# Shaping a minibinder against a Lactobacillus S-layer domain

Target, from a Lactobacillus S-layer protein C-terminal domain-containing protein: MEFYTGVSTVSEASANANNNATLWIQTKYLATSKASTPSLVQKTVTHAAQGYTAAGTKTKKVFSAFSTVCVKANPIHIDGGQYYTSGDFYQVYNADGTYTNYYISVSNIDGTKRTLTKNAYICATSTRRATKTVLKKGTTITKYGGSYKFKNGKLYYRIQGATATNKRYVKVANFK

Starting minibinder, 63 residues: QMMFEDYEELANMMEMVEELAGNPAFQRLKAKFEAGTMTDADQEAAMRLLRRAQDDADDDDDD

In silico complex, binder last:
């Protein structure tokens, strides 16, 4: 799977087995290399992310945690107004560079910096620490997306360094 | 029940329940969820499995 950097292989003059499709691919390559250089990058979805529309409405699409997505490098601001969600979102593209109608919150990909108000453990599960290190009060760390409700009924944020095989969480209460 | 607004929260719950990772019925429901083909009945079935797993929760709050 490759990111597109604004180059297309569509040609308008080809007489191949599917002439219009081949012409389109070559012309697309030529056009994007000259007129615009939109950057598509691959990003990791560190927190499962519900897909949004450009109007700020939630869809049934969920991008799984630790999956990779192809997005436009620069996020946009969506103004959902009084009734829908506002915020900064990445626009999602298919691997072939075609547009989807899905947007993912920046908070699920880049995260949000938050400062601890209490010393905090880093947990892997409700009963197991991910590490022996205690994060000190006043430390600023990155958390991703919304909270998780653990089996103990308490809320946790996924934090920086988390991977699919090395989960890392800190209680929401330690940021209050 | 319908949990349209809770799709991200459902994803979080499904990710966090390690004891269900080996449960074939749960894994089929998770695959449907990831494919976007989960029906309301599938969602109710998933929530039942998740609630049952949560009933075994331990208190580990020691901050």
């Amino acid at each position: 799977m490759e990111f597109y950097t604004g180059v297309s292989t569509v040609s308008e003059a080809s007489a191949n087995a599917n002439n219009n499709a081949t012409l389109w691919i070559q012309t697309k390559y030529l056009a994007t290399s000259k007129a615009s250089t939109p950057s598509l990058v691959q990003k990791t979805v560190t927190h499962a992310a519900q897909g949004y529309t450009a109007a700020g409405t939630k869809t049934k699409k969920v991008f799984s945690a630790f999956s990779t997505v192809c997005v436009k490098a620069n996020p946009i601001h969506i103004d959902g107004g009084q009734y829908y969600t506002s915020g900064d979102f990445y626009q999602v593209y298919n691997a072939d560079g075609t547009y989807t109608n899905y947007y993912i919150s920046v908070s699920n990909i880049d995260g949000t910096k938050r400062t601890l108000t209490k010393n905090a453990y880093i947990c892997a599960t409700s009963t197991r620490r991910a590490t022996k290190t205690v994060l000190k009060k006043g430390t600023t760390i990155t958390k991703y997306g919304g909270s998780y409700k653990f089996k103990n009924g308490k809320l946790y944020y996924r934090i920086q360094g988390a991977t699919a095989t090395n989960k890392r969480y800190v209680k929401v209460a330690n940021f209050k | 029940q319908m949990m349209f607004e809770d799709y991200e929260e459902l994803a979080n719950m499904m990710e966090m329940v390690e004891e269900l990772a080996g449960n074939p019925a749960f894994q089929r429901l998770k695959a449907k969820f990831e494919a976007g083909t989960m029906t309301d009945a599938d969602q109710e079935a998933a929530m039942r499995l998740l609630r049952r797993a949560q009933d075994d929760a331990d208190d580990d709050d020691d901050d």

The site on the target combines strand residues, including Tyr148, Phe150 and Arg158, with lysine-rich loops, notably the stretch from Lys58 to Ala65. All structures and changes in binding here are computed from predicted interfaces, and none is measured. Each design mutates the reference, the best binder so far, and is compared with it.

## The first two helices

Glu8Leu changes helix 1 of the starting binder, which the model cannot place confidently on the target. The design ranks lower. Its placement is just as uncertain, so no contacts explain the drop.

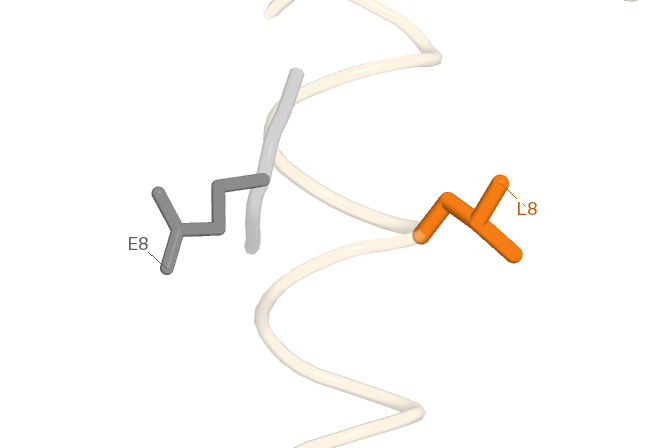
Glu8Leu, with no target residue near enough to draw; close-ups show old side chains in gray, new ones in orange and target residues in blue. These views use one predicted model apiece and draw its polar contacts as dashes; some don't hold up in repeat predictions, and the text doesn't count them.

Phe33Leu changes helix 2, again with no reliable contacts to start from. Predicted affinity rises sharply, and this becomes the reference. The binder now has a defined pose, with Leu33 packing against target Val62 and sharing a backbone-to-backbone hydrogen bond with it. The smaller aliphatic side chain may let the two main chains approach.

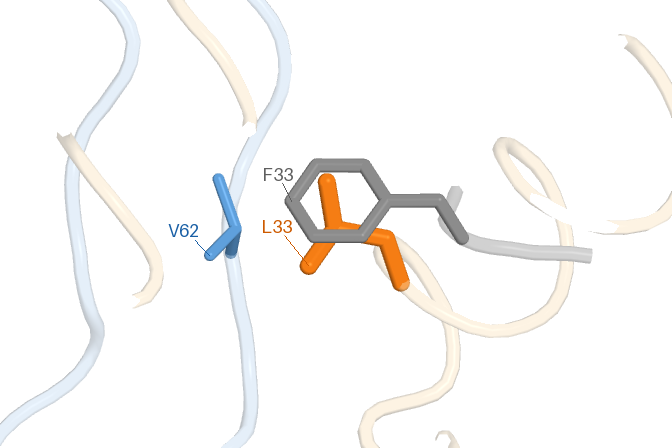
Phe33Leu beside target Val62.

Met16Gly removes a helix 1 side chain that rests on target Tyr148 and Phe150. It is predicted to be harmful. Glycine makes no lasting contact, so the likely cost is lost cover over the aromatic rings, perhaps along with a less stable helix.

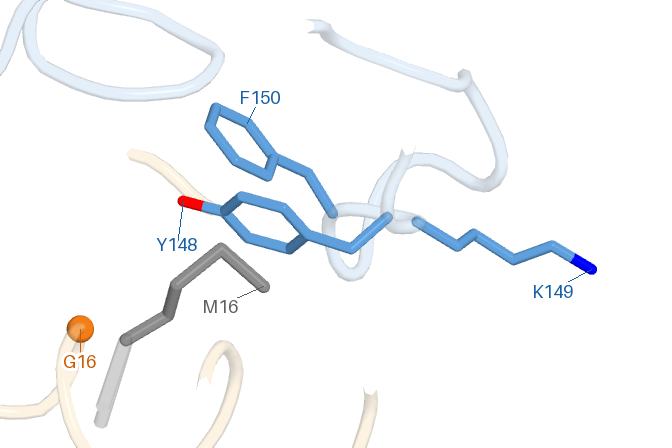
Met16Gly with target Tyr148, Lys149 and Phe150.

Glu34His replaces a helix 2 residue that hydrogen-bonds through its backbone to target Lys61 and both packs against and hydrogen-bonds to target Ser64. The design is predicted to bind more tightly and becomes the reference. Histidine keeps those interactions, adding contact with target Phe63 and a hydrogen bond to the Ser64 backbone. A ring that can both pack and hydrogen-bond seems well suited here. Elsewhere, binder Ala11 meets target Val62, while binder Glu8 leaves target Ala49.

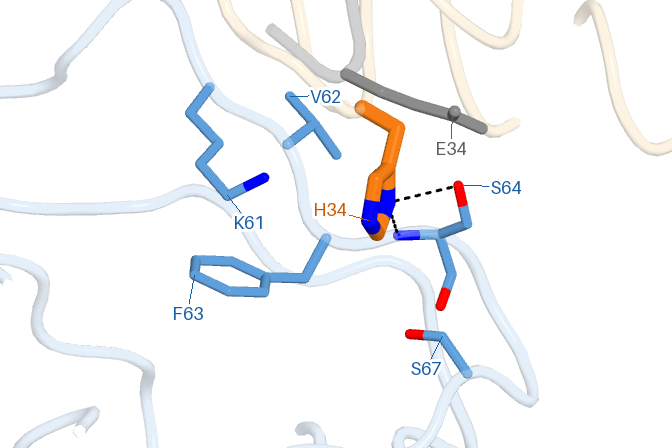
Glu34His against target Lys61 to Ser64 and Ser67.

## The rim and the acidic tail

Glu5Gln, Glu8Met and Gly36Trp come together. Glu5 grazes target Lys58, and Gly36 brushes target Lys60 and Lys61. Glu8 lies against target His47, Ala48 and Gln50, hydrogen-bonding to the Gln50 backbone. The design ranks far lower and has no dependable pose. Tryptophan could crowd the lysine loop, but the three effects cannot be separated.

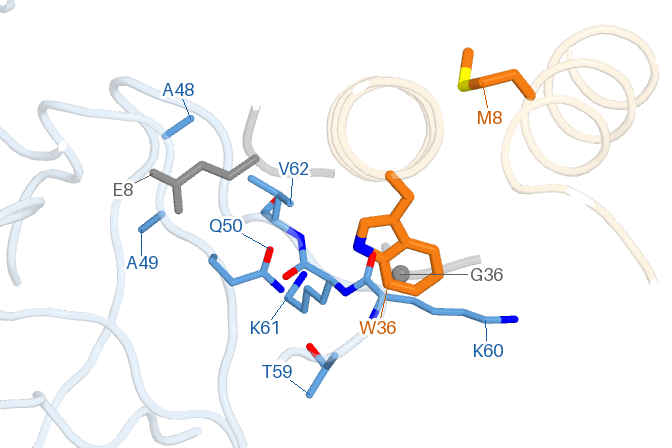
Glu8Met and Gly36Trp overlaid on the reference pose, near target Ala48 to Gln50 and Thr59 to Val62.

Asp63Val alters the binder's last residue, which has no persistent contact with the target. Predicted affinity falls. Valine makes none either, leaving the result unexplained.

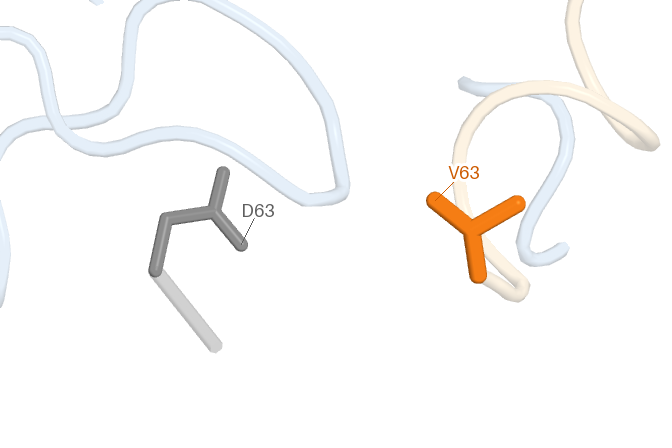
Asp63Val, with no target residue close enough to show.

Asp63Gln puts an amide at the same free end. It is predicted to be harmless, ranking about level, and the reference stays. Gln63 also remains off the target, though a salt bridge appears between binder Glu18 and target Lys167. Evidently the model does not need this terminal charge.

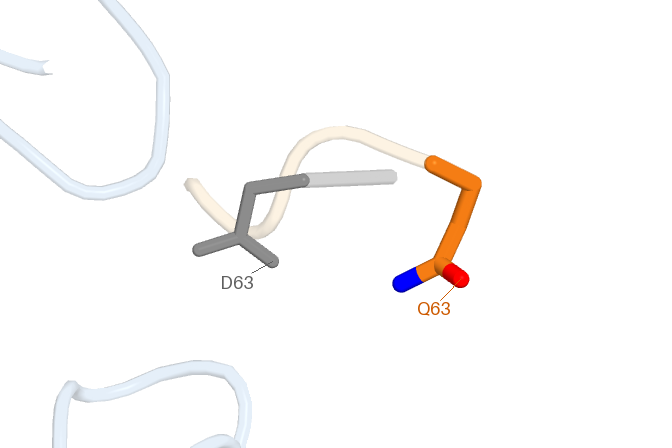
Asp63Gln, with no target residue in range.

Glu19Arg reverses the charge of a loop residue that forms a salt bridge with target Lys151. This is expected to reduce affinity greatly. The pose becomes uncertain, plausibly because an attraction to the lysine has turned into a repulsion.

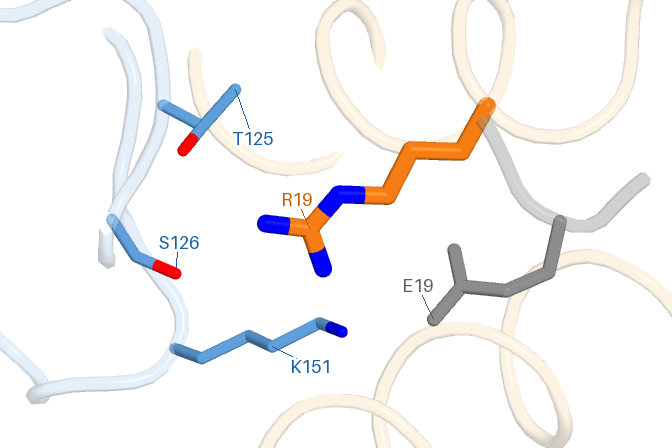
Glu19Arg overlaid on the reference pose, near target Thr125, Ser126 and Lys151.

## Around the target's Val62 loop

His34Ile removes the ring that touches target Phe63 and Ser64 and hydrogen-bonds to the serine. The design is predicted to bind much more weakly. Residue 34 keeps only its backbone bond to target Lys61. Target Val62 also loses its contact with binder Ala11 and its backbone bond with Leu33. New contacts from binder Glu8 to target Ala49 and binder Asn12 to target His47 do not compensate. A branched side chain with no polar group apparently fits this loop poorly.

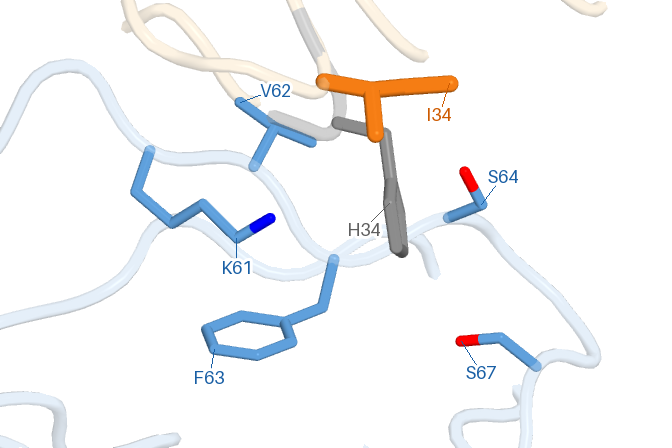
His34Ile against target Lys61 to Ser64 and Ser67.

Glu5Gln, Ala11Leu and Glu18Gln change residues that, respectively, skim target Lys58, pack against target Val62 and pair with target Arg128. Predicted affinity drops steeply. No clear pose remains. Crowding at Val62 and the loss of two negative charges are both possible causes.

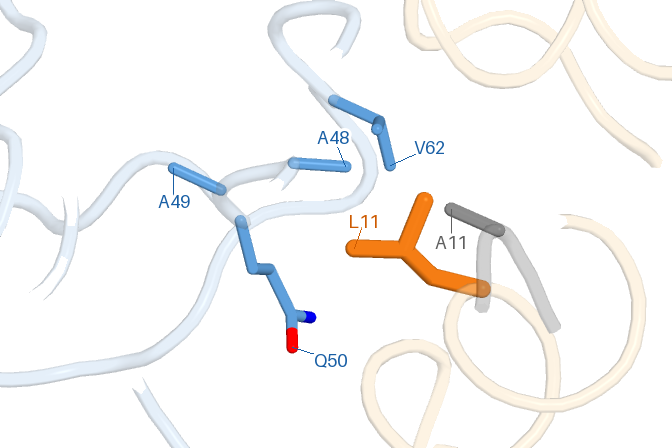
Ala11Leu with target Ala48 to Gln50 and Val62.

Ala11Pro, Ala57Asn and Asp59Glu are tried together. Ala11 sits against target Val62 and Ala57 against target Lys151, while Asp59 has no stable partner. The combination is predicted to be very harmful, and the model can no longer place the binder reliably. Proline may disrupt helix 1, although it is never tested alone.

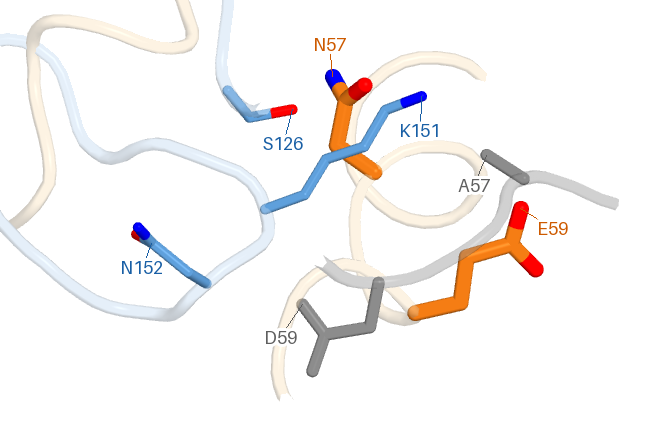
Ala57Asn and Asp59Glu overlaid on the reference pose, near target Ser126, Lys151 and Asn152.

## Helix 1 and its flanking loops

Glu5Ile, Glu8Leu and Asp63Val replace three acids: Glu5 at the fringe of target Lys58, Glu8 against target His47, Ala48 and Gln50, and the unengaged Asp63. The design ranks higher and becomes the reference. Leu8 packs against target Ala48, Ile5 and Val63 make no regular contact, and binder Asp58 gains a salt bridge to target Lys151. Glu8Leu alone ranked lower in the starting binder, as did Asp63Val in the previous reference. The gain may therefore depend on context or on Ile5, and no single mutation can be credited.

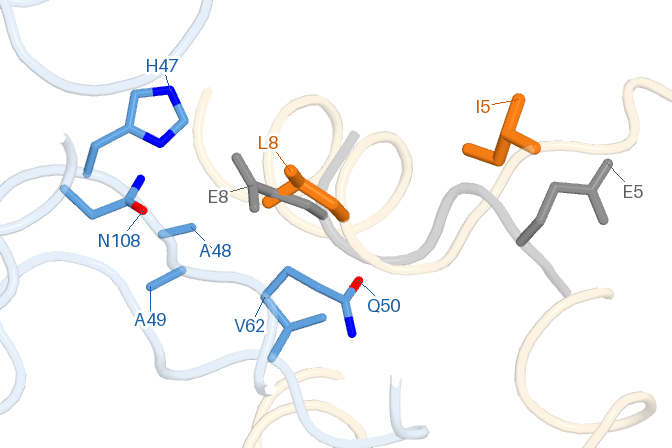
Glu8Leu and Glu5Ile near target His47 to Gln50, Val62 and Asn108.

Asp6Glu, Glu18Lys and His34Asn alter three contact residues. Asp6 forms a salt bridge with target Lys58, Glu18 packs and pairs with target Lys167, and His34 holds target Lys61, Phe63 and Ser64. The design ranks much lower, with no settled pose. A lysine facing Lys167 and the loss of the histidine ring are both plausible liabilities.

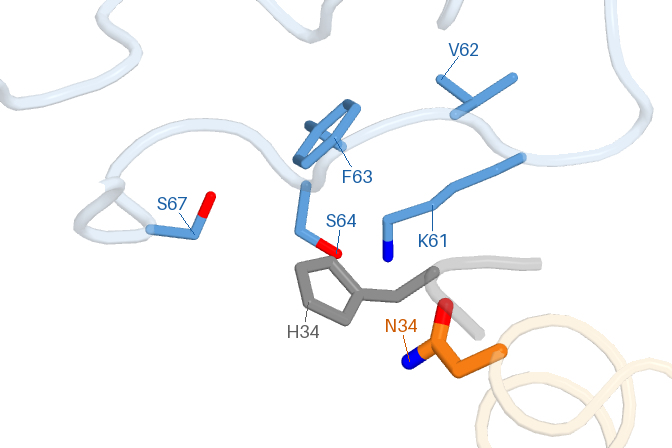
His34Asn overlaid on the reference pose, beside target Lys61 to Ser64 and Ser67.

Met16Gln puts a polar side chain of similar length where methionine covers target Tyr148 and Phe150. Predicted affinity falls. Glutamine still reaches both rings, but binder Glu15 trades its hydrogen bond to target Tyr148 for a backbone bond to target Lys167. Taken with the glycine result, this suggests that the patch favors nonpolar character as well as reach.

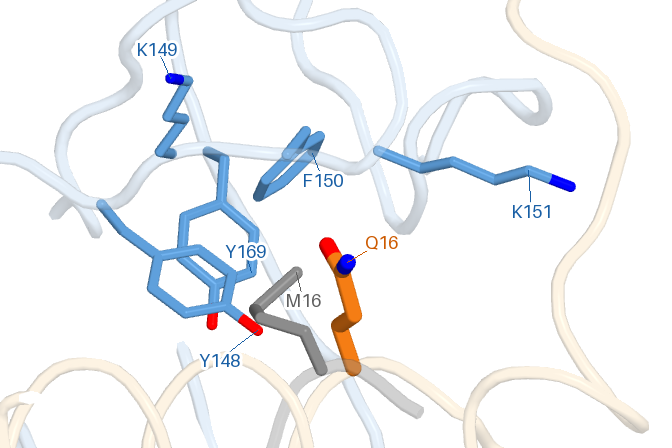
Met16Gln with target Tyr148 to Lys151 and Tyr169.

Phe4Asn changes a loop residue with no sustained target contact. It is expected to reduce affinity severely. Asn4 is also off the target, yet binder Leu33 loses its backbone bond to target Val62, and His34 loses target Phe63 and its bond to the Ser64 backbone. Phe4 may support the binder's own fold and so help position helix 2.

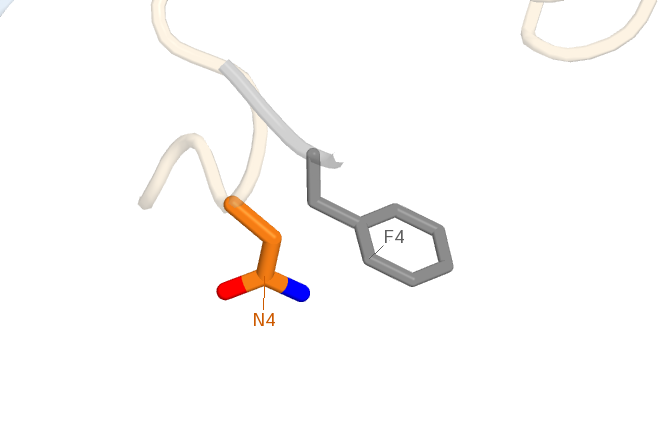
Phe4Asn, with no target residue near enough to draw.

## Helices 2 and 3 and the tail

Leu33Gln replaces the residue that packs against target Val62 and bonds to its backbone. The design is predicted to bind more weakly. The backbone bond survives, but the packing goes, as does the bridge from binder Asp58 to target Lys151. Since phenylalanine also ranks below leucine, a medium-sized nonpolar side chain seems the best match for the valine.

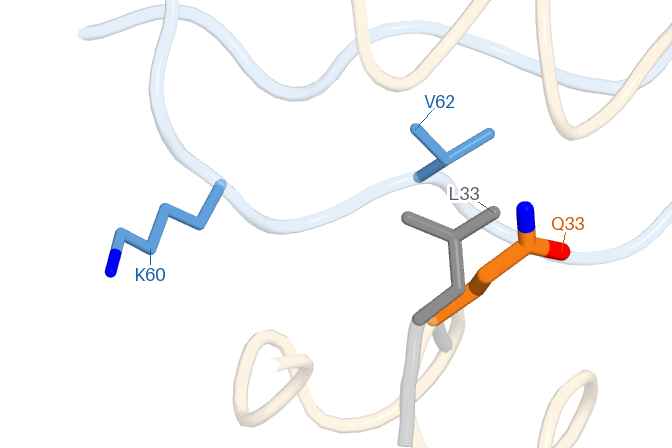
Leu33Gln beside target Lys60 and Val62.

Phe4Asn, Gln43Met and Asp58Leu combine two positions lacking steady target contacts with the aspartate that pairs with target Lys151. This design ranks lower. The pose shifts, Asn4 and Met43 remain unengaged, and Leu58 only grazes target Cys123, Thr125, Ser126, Thr127 and Tyr156. The lost salt bridge may matter, but Phe4Asn is already strongly unfavorable alone.

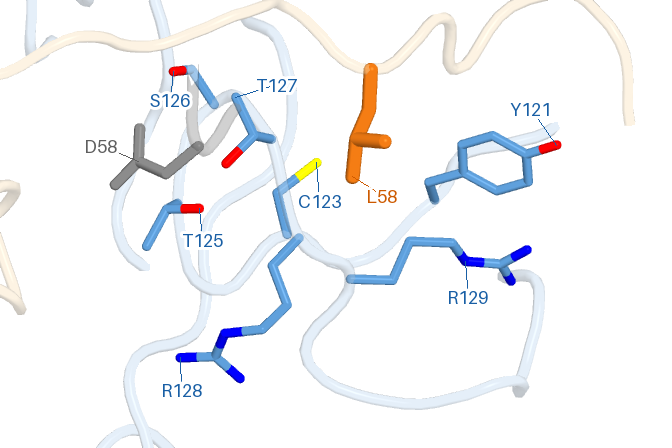
Asp58Leu near target Tyr121, Cys123 and Thr125 to Arg129.

## What the target wants

The best design carries Glu5Ile, Glu8Leu, Phe33Leu, Glu34His and Asp63Val. It ranks far above the start and has a confidently predicted interface.

Its sequence is: QMMFIDYLELANMMEMVEELAGNPAFQRLKAKLHAGTMTDADQEAAMRLLRRAQDDADDDDDV

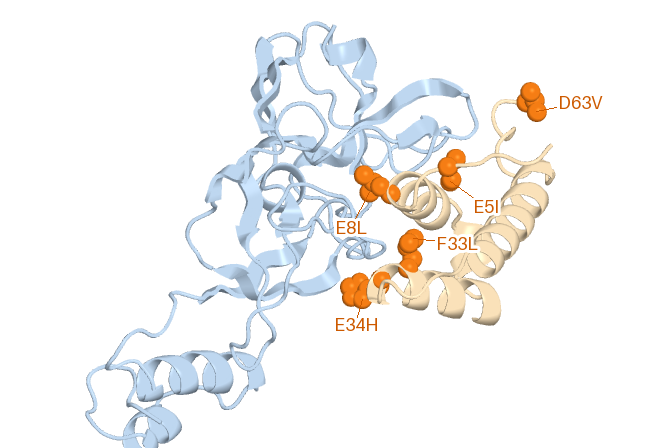
The final complex, with the target pale blue, the binder pale orange and the mutated side chains as orange spheres.

The predictions favor a binder that holds two patches. At the target's Lys61 to Ser64 loop, they favor aliphatic leucine at binder position 33 and histidine at 34, which offers both a ring and hydrogen bonds. Binder Tyr7, Leu8 and Ala11 pack nearby against target Lys60, Ala48 and Val62, respectively. At the target's Tyr148 and Phe150, they favor nonpolar methionine at 16, with binder Asn12 and Glu15 also meeting the tyrosine.

Around these patches, binder acids meet target bases: Asp6 with Lys58, Glu15 with Arg158, Glu18 with Lys167 and Asp58 with Lys151, though none of these acids is tested alone. The predictions also favor keeping binder Phe4, despite its lack of direct contact. They argue against arginine at 19, glycine or glutamine at 16, phenylalanine or glutamine at 33 and isoleucine at 34. Bulk or proline at 11 is suspect too, but only on the evidence of combined mutations.